User: The target is an IclR-ED domain-containing protein from Actinomycetes.

Target sequence: MPAHCTSTGKALLAMLTDDELHLLYPDERLIQLTPHSLGTRTELLDAVRTIRSRGFASSKEENEEGVASLAVALASTRSPRLAVNASLPLSRMSSATEQDILTRLVAAAEEIDHLLL

Starting nanobody, numbered sequentially along the chain: EVQLVESGGGLVQPGGSLRLSCVGSGRFFGIYALGWYRQAPGQEPEFLARILVSGRTSYADSVKGRFTISRDLAKSTVYLQMDYLKPEDTAVYYCNAGRIFYPGGAWGQGTQVTVSS

Backbone model:
Amino acid sequence: MPAHCTSTGKALLAMLTDDELHLLYPDERLIQLTPHSLGTRTELLDAVRTIRSRGFASSKEENEEGVASLAVALASTRSPRLAVNASLPLSRMSSATEQDILTRLVAAAEEIDHLLL
Amino acid sequence: EVQLVESGGGLVQPGGSLRLSCVGSGRFFGIYALGWYRQAPGQEPEFLARILVSGRTSYADSVKGRFTISRDLAKSTVYLQMDYLKPEDTAVYYCNAGRIFYPGGAWGQGTQVTVSS
């Protein structure tokens, strides 16, 4: 799976600097798994900046049509970089469901971070 | 974006109590860890209390047993109950919302607490 096509991959990419992202993505054009995948490095940088600002990554059909996902990176710097995610049919991703899933993902990330310290 | 506004500061006598409030705005308030910090003139900022999305709380030793953090997610509000106040508690108090690893957290503008006879 190309990292820029998944919520987990994008959550981890958002932990890198813009310079590090340029090194990983030297070409402006990116491989797309679906028409909804990010197609350019410029789009990826914009997505990463949004993730840094709000604290989570999302994907709507970017690696598989009809699938939505959410991911939250772990805060710990003492272990391999990890993220927790949830995927479900796009038709079931209401605003209320998104909020509930995000709350649960962040709480899980907090508990895993606590255990890894 | 989360925006935070503190209130409830003021002048109080030693031994008195105050309850600080911090009202947040923004769609994702419930997915942030919430905390209180203070800064007295000429000193570094000091962590006081934090409540995680999971509900786990932590306190600085200097305020443990005297200060209590709590939240009301329906009102997008975090509180700091401060009891047995001392002159050394005099500072500007700030609330914070964020995830440690992403720089997208937010700070309030602060509320002054003065403990004096």
């Amino acid at each position: 799976m190309p990292a820029h096509c998944t919520s987990t991959g994008k959550a981890l990419l958002a932990m890198l600097t813009d310079d590090e992202l340029h090194l990983l993505y030297p070409d402006e054009r990116l491989i797309q798994l679906t028409p909804h995948s990010l197609g350019t490095r410029t789009e990826l940088l914009d997505a990463v900046r949004t993730i840094r600002s709000r604290g989570f990554a999302s994907s709507k059909e970017e690696n598989e049509e009809g699938v939505a996902s959410l991911a939250v990176a772990l805060a710990s710097t003492r272990s391999p970089r990890l993220a927790v995610n949830a995927s479900l049919p796009l038709s079931r991703m209401s605003s209320a469901t998104e909020q509930d899933i995000l709350t649960r993902l962040v709480a899980a990330a907090e508990e895993i971070d606590h255990l890894l310290l | 974006e989360v925006q935070l506004v503190e209130s409830g500061g003021g002048l109080v006598q030693p031994g008195g109590s105050l309850r600080l409030s911090c009202v947040g705005s923004g769609r994702f308030f419930g997915i942030y860890a919430l905390g209180w910090y203070r800064q007295a003139p000429g000193q570094e900022p000091e962590f006081l209390a934090r409540i995680l999305v999971s509900g786990r709380t932590s306190y600085a030793d200097s305020v443990k047993g005297r200060f209590t953090i709590s939240r009301d997610l329906a009102k997008s509000t975090v509180y700091l109950q401060m009891d047995y106040l001392k002159p050394e508690d005099t500072a500007v108090y700030y609330c914070n919302a964020g995830r440690i690893f992403y720089p997208g957290g937010a700070w309030g503008q602060g509320t002054q607490v003065t403990v004096s006879s």

Reply: All structures and outcomes here are computed predictions, with no experimental confirmation.

User: What does I31Y+R56N+R99M+G104S do to the nanobody?

Reply: It ranks far worse than the start, which remains the parent. Originally, binder I31 rests against target F56 and L102, and binder R56 pairs with target E111 and touches H114. Binder R99 meets target G55 and V106 and hydrogen-bonds to the A73 backbone, while G104 is peripheral. The mutant cannot be placed reliably, and no single mutation can be blamed.

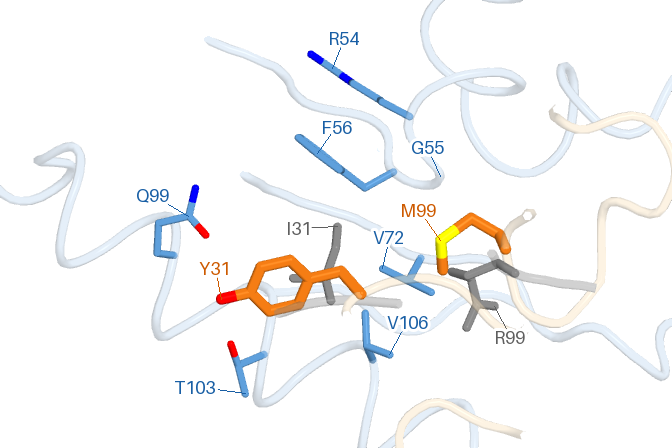
R99M and I31Y near target F56 and V106, with old side chains gray, new ones orange and target residues blue. Only one of the repeated predictions is pictured each time, with dashes for its possible hydrogen bonds; the discussion ignores those that don't recur across predictions.

User: What about A33Y in CDR1?

Reply: Predicted binding is far weaker, so the parent stays. Binder A33 has no stable target contact, and the tyrosine version has no dependable binding position. The large ring may crowd its neighbors, though the contacts cannot establish this.

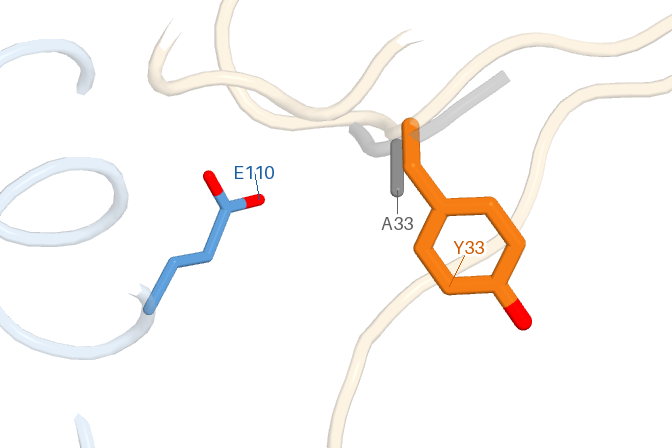
A33Y beside target E110.

User: And I100P in CDR3?

Reply: This step ranks better and becomes the parent. Neither residue holds a contact with the target, so contacts do not explain the gain. Proline restricts the backbone and may favor a useful loop shape.

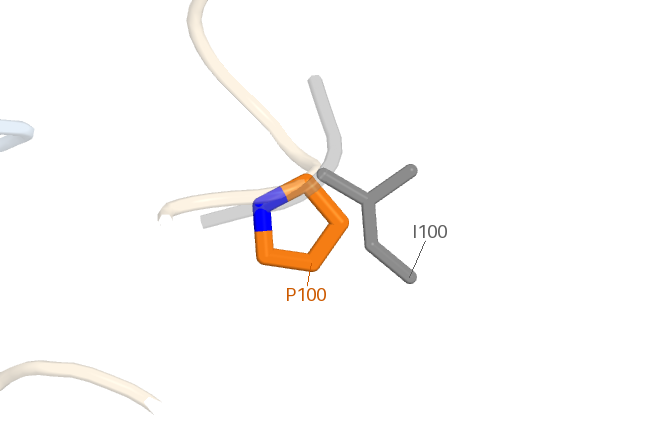
The binder's I100P mutation in close-up.

User: How does R56K in CDR2 fare?

Reply: Predicted affinity is lower, and R56 is kept. Arginine forms a salt bridge with target E111 and lies against H114, whereas lysine sustains neither. Binder V53 and S54 also lose touch with target A107. Positive charge alone seems insufficient along this helix, where arginine's reach and flat end probably help.

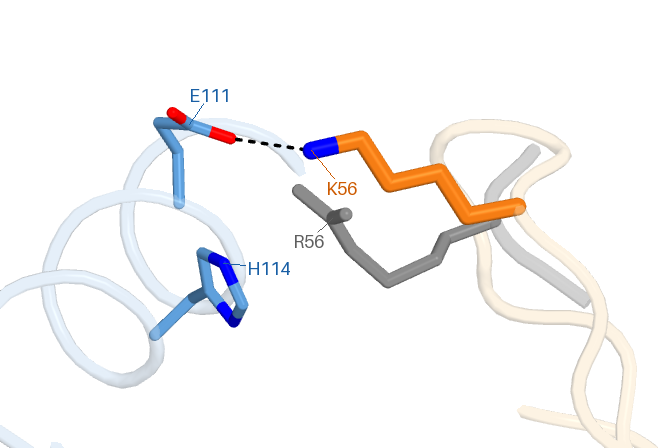
R56K with target E111 and H114.

User: What happens with S54K?

Reply: It is predicted to be very damaging and is dropped. Binder S54 sits against target A107 and hydrogen-bonds to E110 and E111, its backbone also bonding to E110. Lysine gains a salt bridge to E111 but gives up the E110 bonds, and its neighbors lose contact with target T103, A107 and H114. A long side chain apparently disrupts this close fit despite its complementary charge.

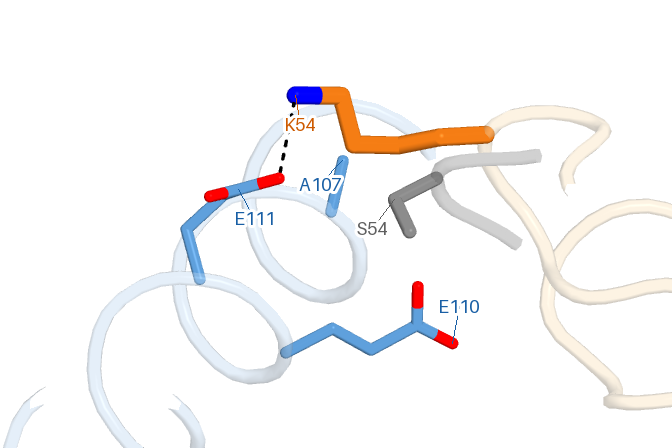
S54K with target A107, E110 and E111.

User: What comes of F28Y+G30P+R99I+F101A?

Reply: Predicted binding is improved, and all four mutations enter the parent. Binder Y28 keeps the ring contacts with target F56 and L102 and adds a hydrogen bond to E98. Binder P30, like the glycine, only grazes the target. Binder I99 brushes target R54 and G55, where arginine leaned on G55, and binder A101 meets target A73 in place of L74 and A75. The new hydrogen bond may help, but this step cannot separate the contributions.

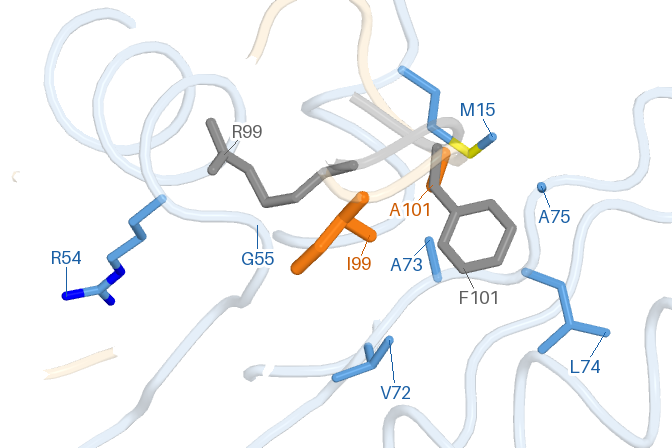
F101A and R99I near target R54, G55, A73, L74 and A75.

User: How about Y28F+S54N+P100M+Y102M?

Reply: Predicted binding is essentially unchanged, so the parent stands. Binder F28 loses the hydrogen bond to target E98, and binder M102 loses the one to the target A11 backbone while keeping most surrounding contacts. Binder N54 still bonds to target E110 and E111, and binder M100 spreads across target A75, A109, E110 and D113. Gains and losses may cancel, so none of these mutations is shown to be neutral alone.

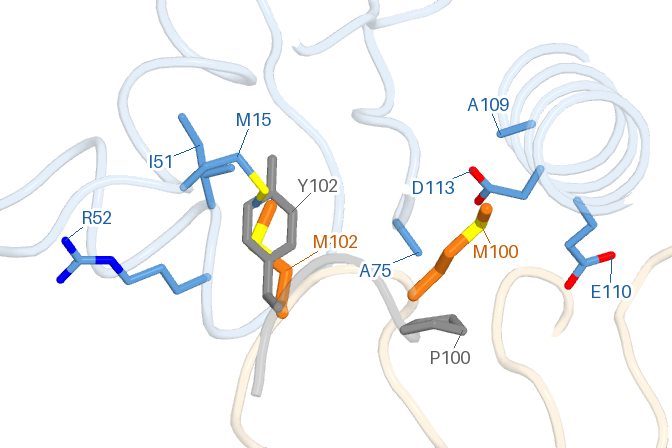
Y102M and P100M near target M15, I51, A75 and D113.

User: What does P103G do?

Reply: Predicted affinity is higher, and the mutation is carried forward. Binder P103 only skims target R52, and glycine makes no lasting contact, but binder I99 now settles against target R54. Added backbone freedom may let CDR3 seat itself better.

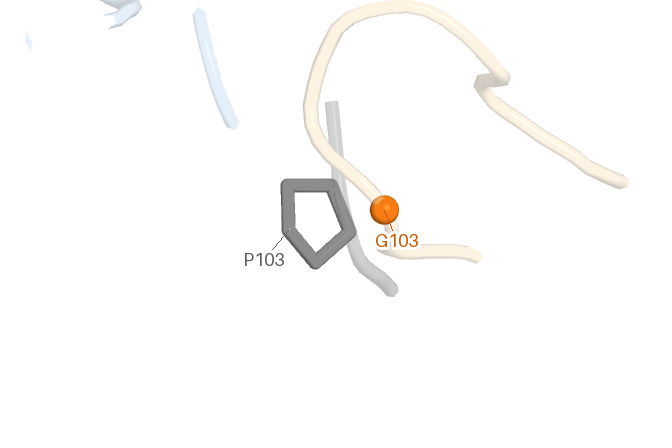
The binder's P103G mutation in close-up.

User: And G105S, further along CDR3?

Reply: It is predicted to be tolerated, ranking about level with the parent, and is not adopted. Neither residue engages the target steadily. Binder Y28 loses its packing against target E98, with no evident cost.

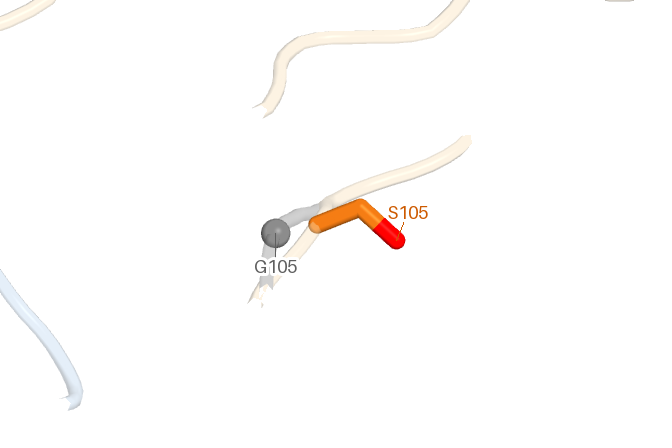
The binder's G105S mutation in close-up.

User: What is the effect of A101V?

Reply: The ranking is about the same, and A101 stays. Alanine touches target A73, while valine also reaches M15, L74 and A75. This nonpolar patch has room for a larger side chain, but covering more of it brings no predicted benefit.

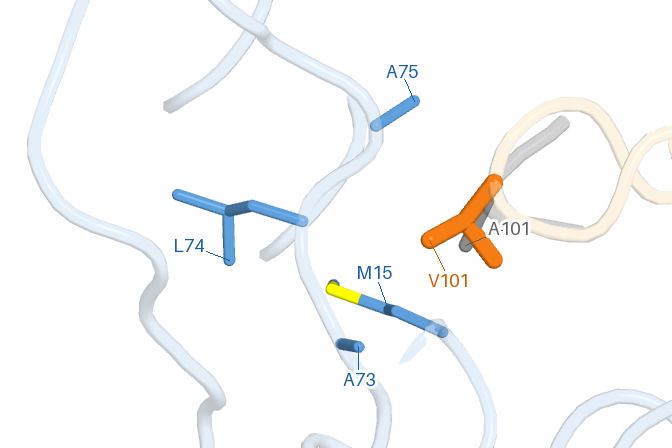
A101V with target M15, A73, L74 and A75.

User: How does Y28H+Y32Q+S54H+P100R compare?

Reply: Predicted binding is greatly reduced, and the set is discarded. Binder H28 keeps target F56 but loses E98 and L102. Binder Q32 trades tyrosine's hold on target R54 for a bond to the G55 backbone and contact with V106. Binder H54 loses serine's hydrogen bonds to target E110 and E111. A new salt bridge from binder R100 to target D113 does not rescue the combination, and the blame cannot be apportioned.

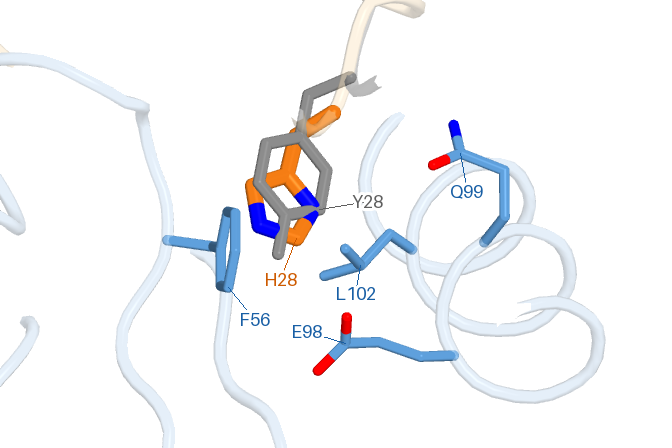
Y28H with target F56, E98, Q99 and L102.

User: What about Y28R alone?

Reply: It ranks worse, leaving Y28 in place. Arginine retains target F56, forms a salt bridge with E98 and hydrogen-bonds to Q99, but loses L102. These polar links seem a poor exchange for an aromatic ring against the nonpolar F56 and L102.

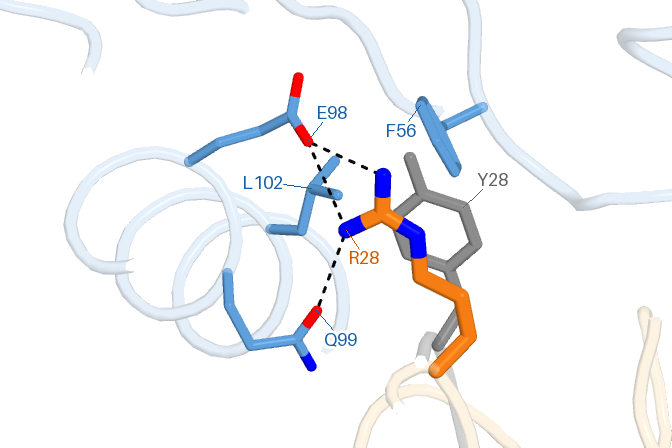
Y28R with target F56, E98, Q99 and L102.

User: What follows from I31V?

Reply: Predicted binding is weaker, so the parent is retained. Binder I31 spans target F56 and L102, while valine, one carbon smaller, reaches only L102. Binder S54 also loses its bond to target E111. Valine probably underfills the hydrophobic patch.

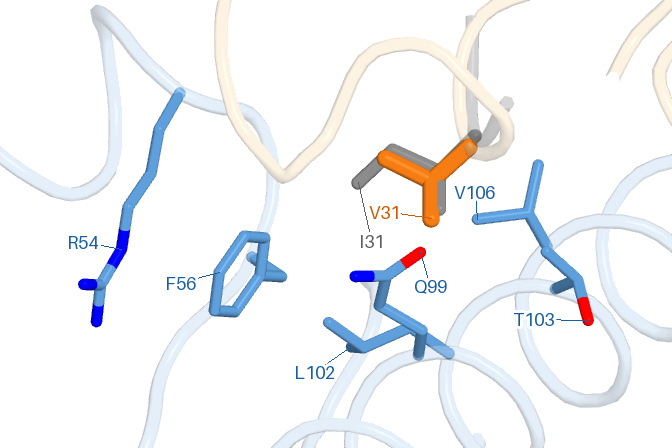
I31V near target F56, L102 and V106.

User: And I31F?

Reply: Predicted affinity is lower here too, and I31 stays. The ring touches target Q99, L102 and T103 but misses F56. Despite some new contacts nearby, binder R27 and Y28 lose their hydrogen bonds to target Q99 and E98, respectively. Both a smaller and a larger residue lose F56, suggesting that isoleucine's shape matters.

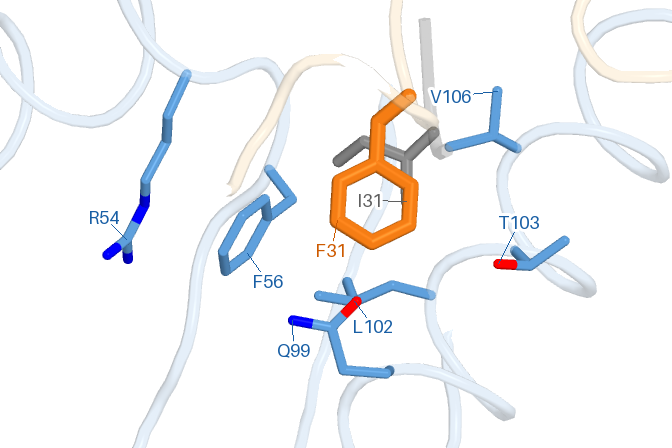
I31F near target F56, Q99, L102 and T103.

User: How does L52F in CDR2 do?

Reply: Predicted binding is about unchanged, and the mutation is not kept. Both side chains lie against target E110. Binder P100 gains contact with target A75, while binder S54 loses a hydrogen bond to target E110, changes that may offset each other.

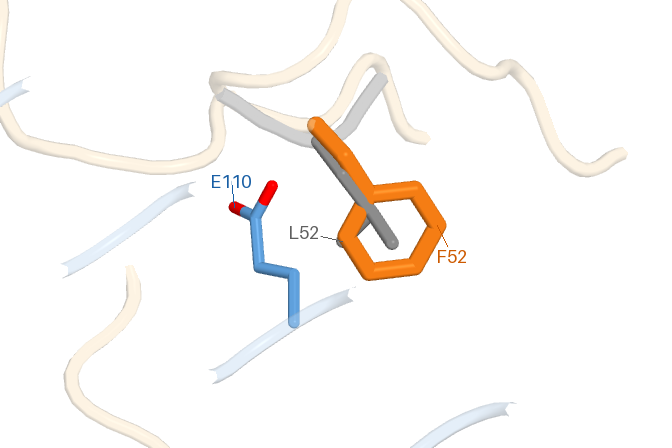
L52F beside target E110.

User: What does Y28K give?

Reply: It is predicted to be damaging, so tyrosine remains. Lysine still touches target F56 and L102 and replaces the E98 hydrogen bond with a salt bridge, but binder Y32 loses its hold on target R54. As with arginine, a flexible charged chain seems unable to stand in for the ring.

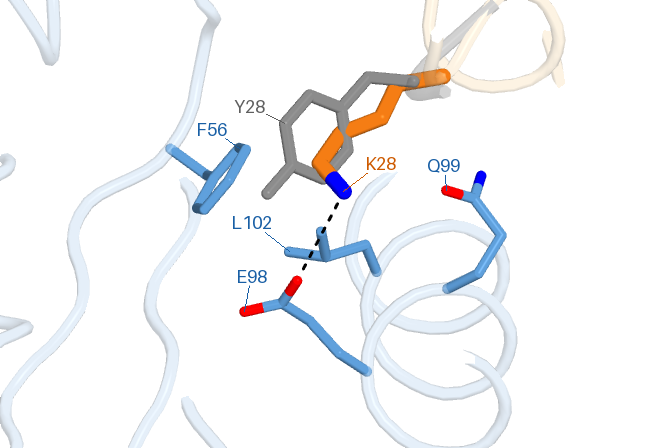
Y28K with target F56, E98, Q99 and L102.

User: What about L52I+S54L+R56Y+A101L?

Reply: This step ranks far worse and is set aside. The nanobody shifts on the target. Binder L54 keeps the backbone bond to target E110 but cannot make serine's side-chain bonds, and binder Y56 loses arginine's contacts with target E111 and H114. Binder I52 still meets target E110, and binder L101 reaches target M15 and A75 as well as A73. Losing CDR2's polar links is a plausible cause, though no mutation is isolated.

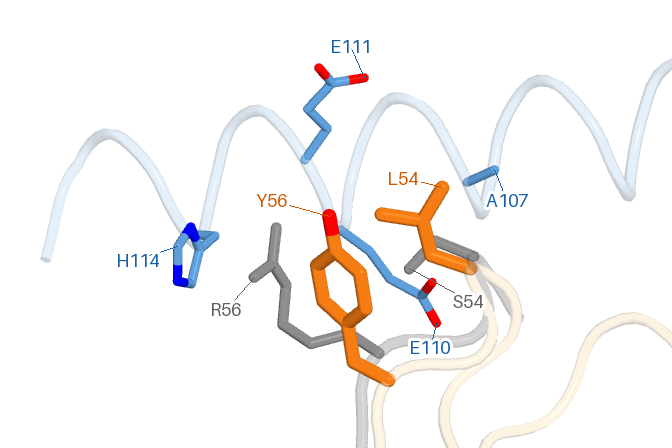
S54L and R56Y with target A107, E110, E111 and H114.

User: How does Y102R turn out?

Reply: Predicted binding is reduced, and Y102 is retained. Tyrosine nestles among target A14, M15, I51, R52 and G55 and hydrogen-bonds to the A11 backbone. Arginine makes only glancing contacts, probably because a largely nonpolar pocket bordered by target R52 is a poor home for positive charge.

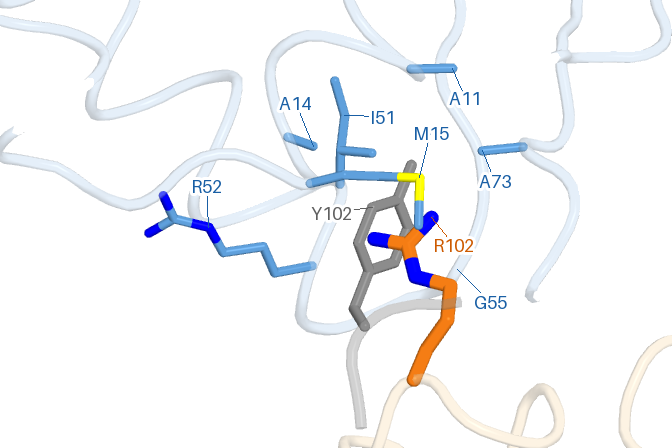
Y102R near target A11, A14, M15, I51 and R52.

User: And L52V?

Reply: It ranks worse, so L52 stays. Valine still touches target E110, but binder S54 loses its contact with target A107 and a hydrogen bond to E110, and binder Y28 no longer rests against target E98. L52F loses that same hydrogen bond without penalty, so the cause may instead be poorer support of the loop by a shorter, branched side chain.

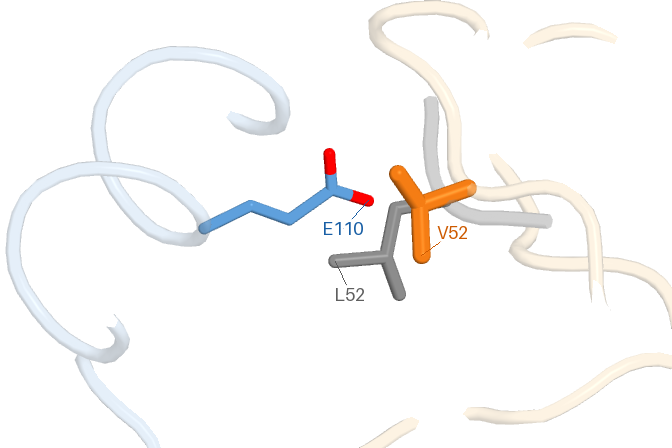
L52V beside target E110.

User: Which design is best overall?

Reply: The one carrying F28Y+G30P+R99I+I100P+F101A+P103G, which ranks far better than the start and has a confidently predicted interface.

Final sequence: EVQLVESGGGLVQPGGSLRLSCVGSGRYFPIYALGWYRQAPGQEPEFLARILVSGRTSYADSVKGRFTISRDLAKSTVYLQMDYLKPEDTAVYYCNAGIPAYGGGAWGQGTQVTVSS

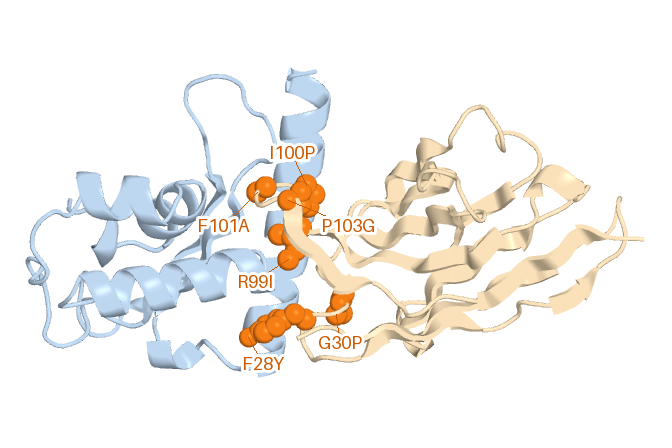
The final complex, with the target pale blue, the binder pale orange and side chains that differ from the start as orange spheres.

User: What does this target want from a binder?

Reply: In CDR1, the predictions favor an aromatic ring at 28 and isoleucine at 31 against target F56 and L102. Binder Y28 also bonds to target E98, and binder Y32 holds target R54.

In CDR2, they favor leucine or phenylalanine at 52, a small polar residue such as serine at 54 for target E110 and E111, and arginine at 56 for target E111 and H114. Binder V53 lies along the same helix but is never varied.

In CDR3, they favor tyrosine at 102 in the pocket around target M15 and I51, with alanine or valine at 101. Proline at 100 and glycine at 103 are predicted to be advantageous, probably through loop shape.

The predictions argue against tyrosine at 33, resizing 31, valine at 52, lysine at 56, and long positive side chains at 28, 54 or 102. A new salt bridge or a wider contact patch is not enough on its own to improve predicted binding.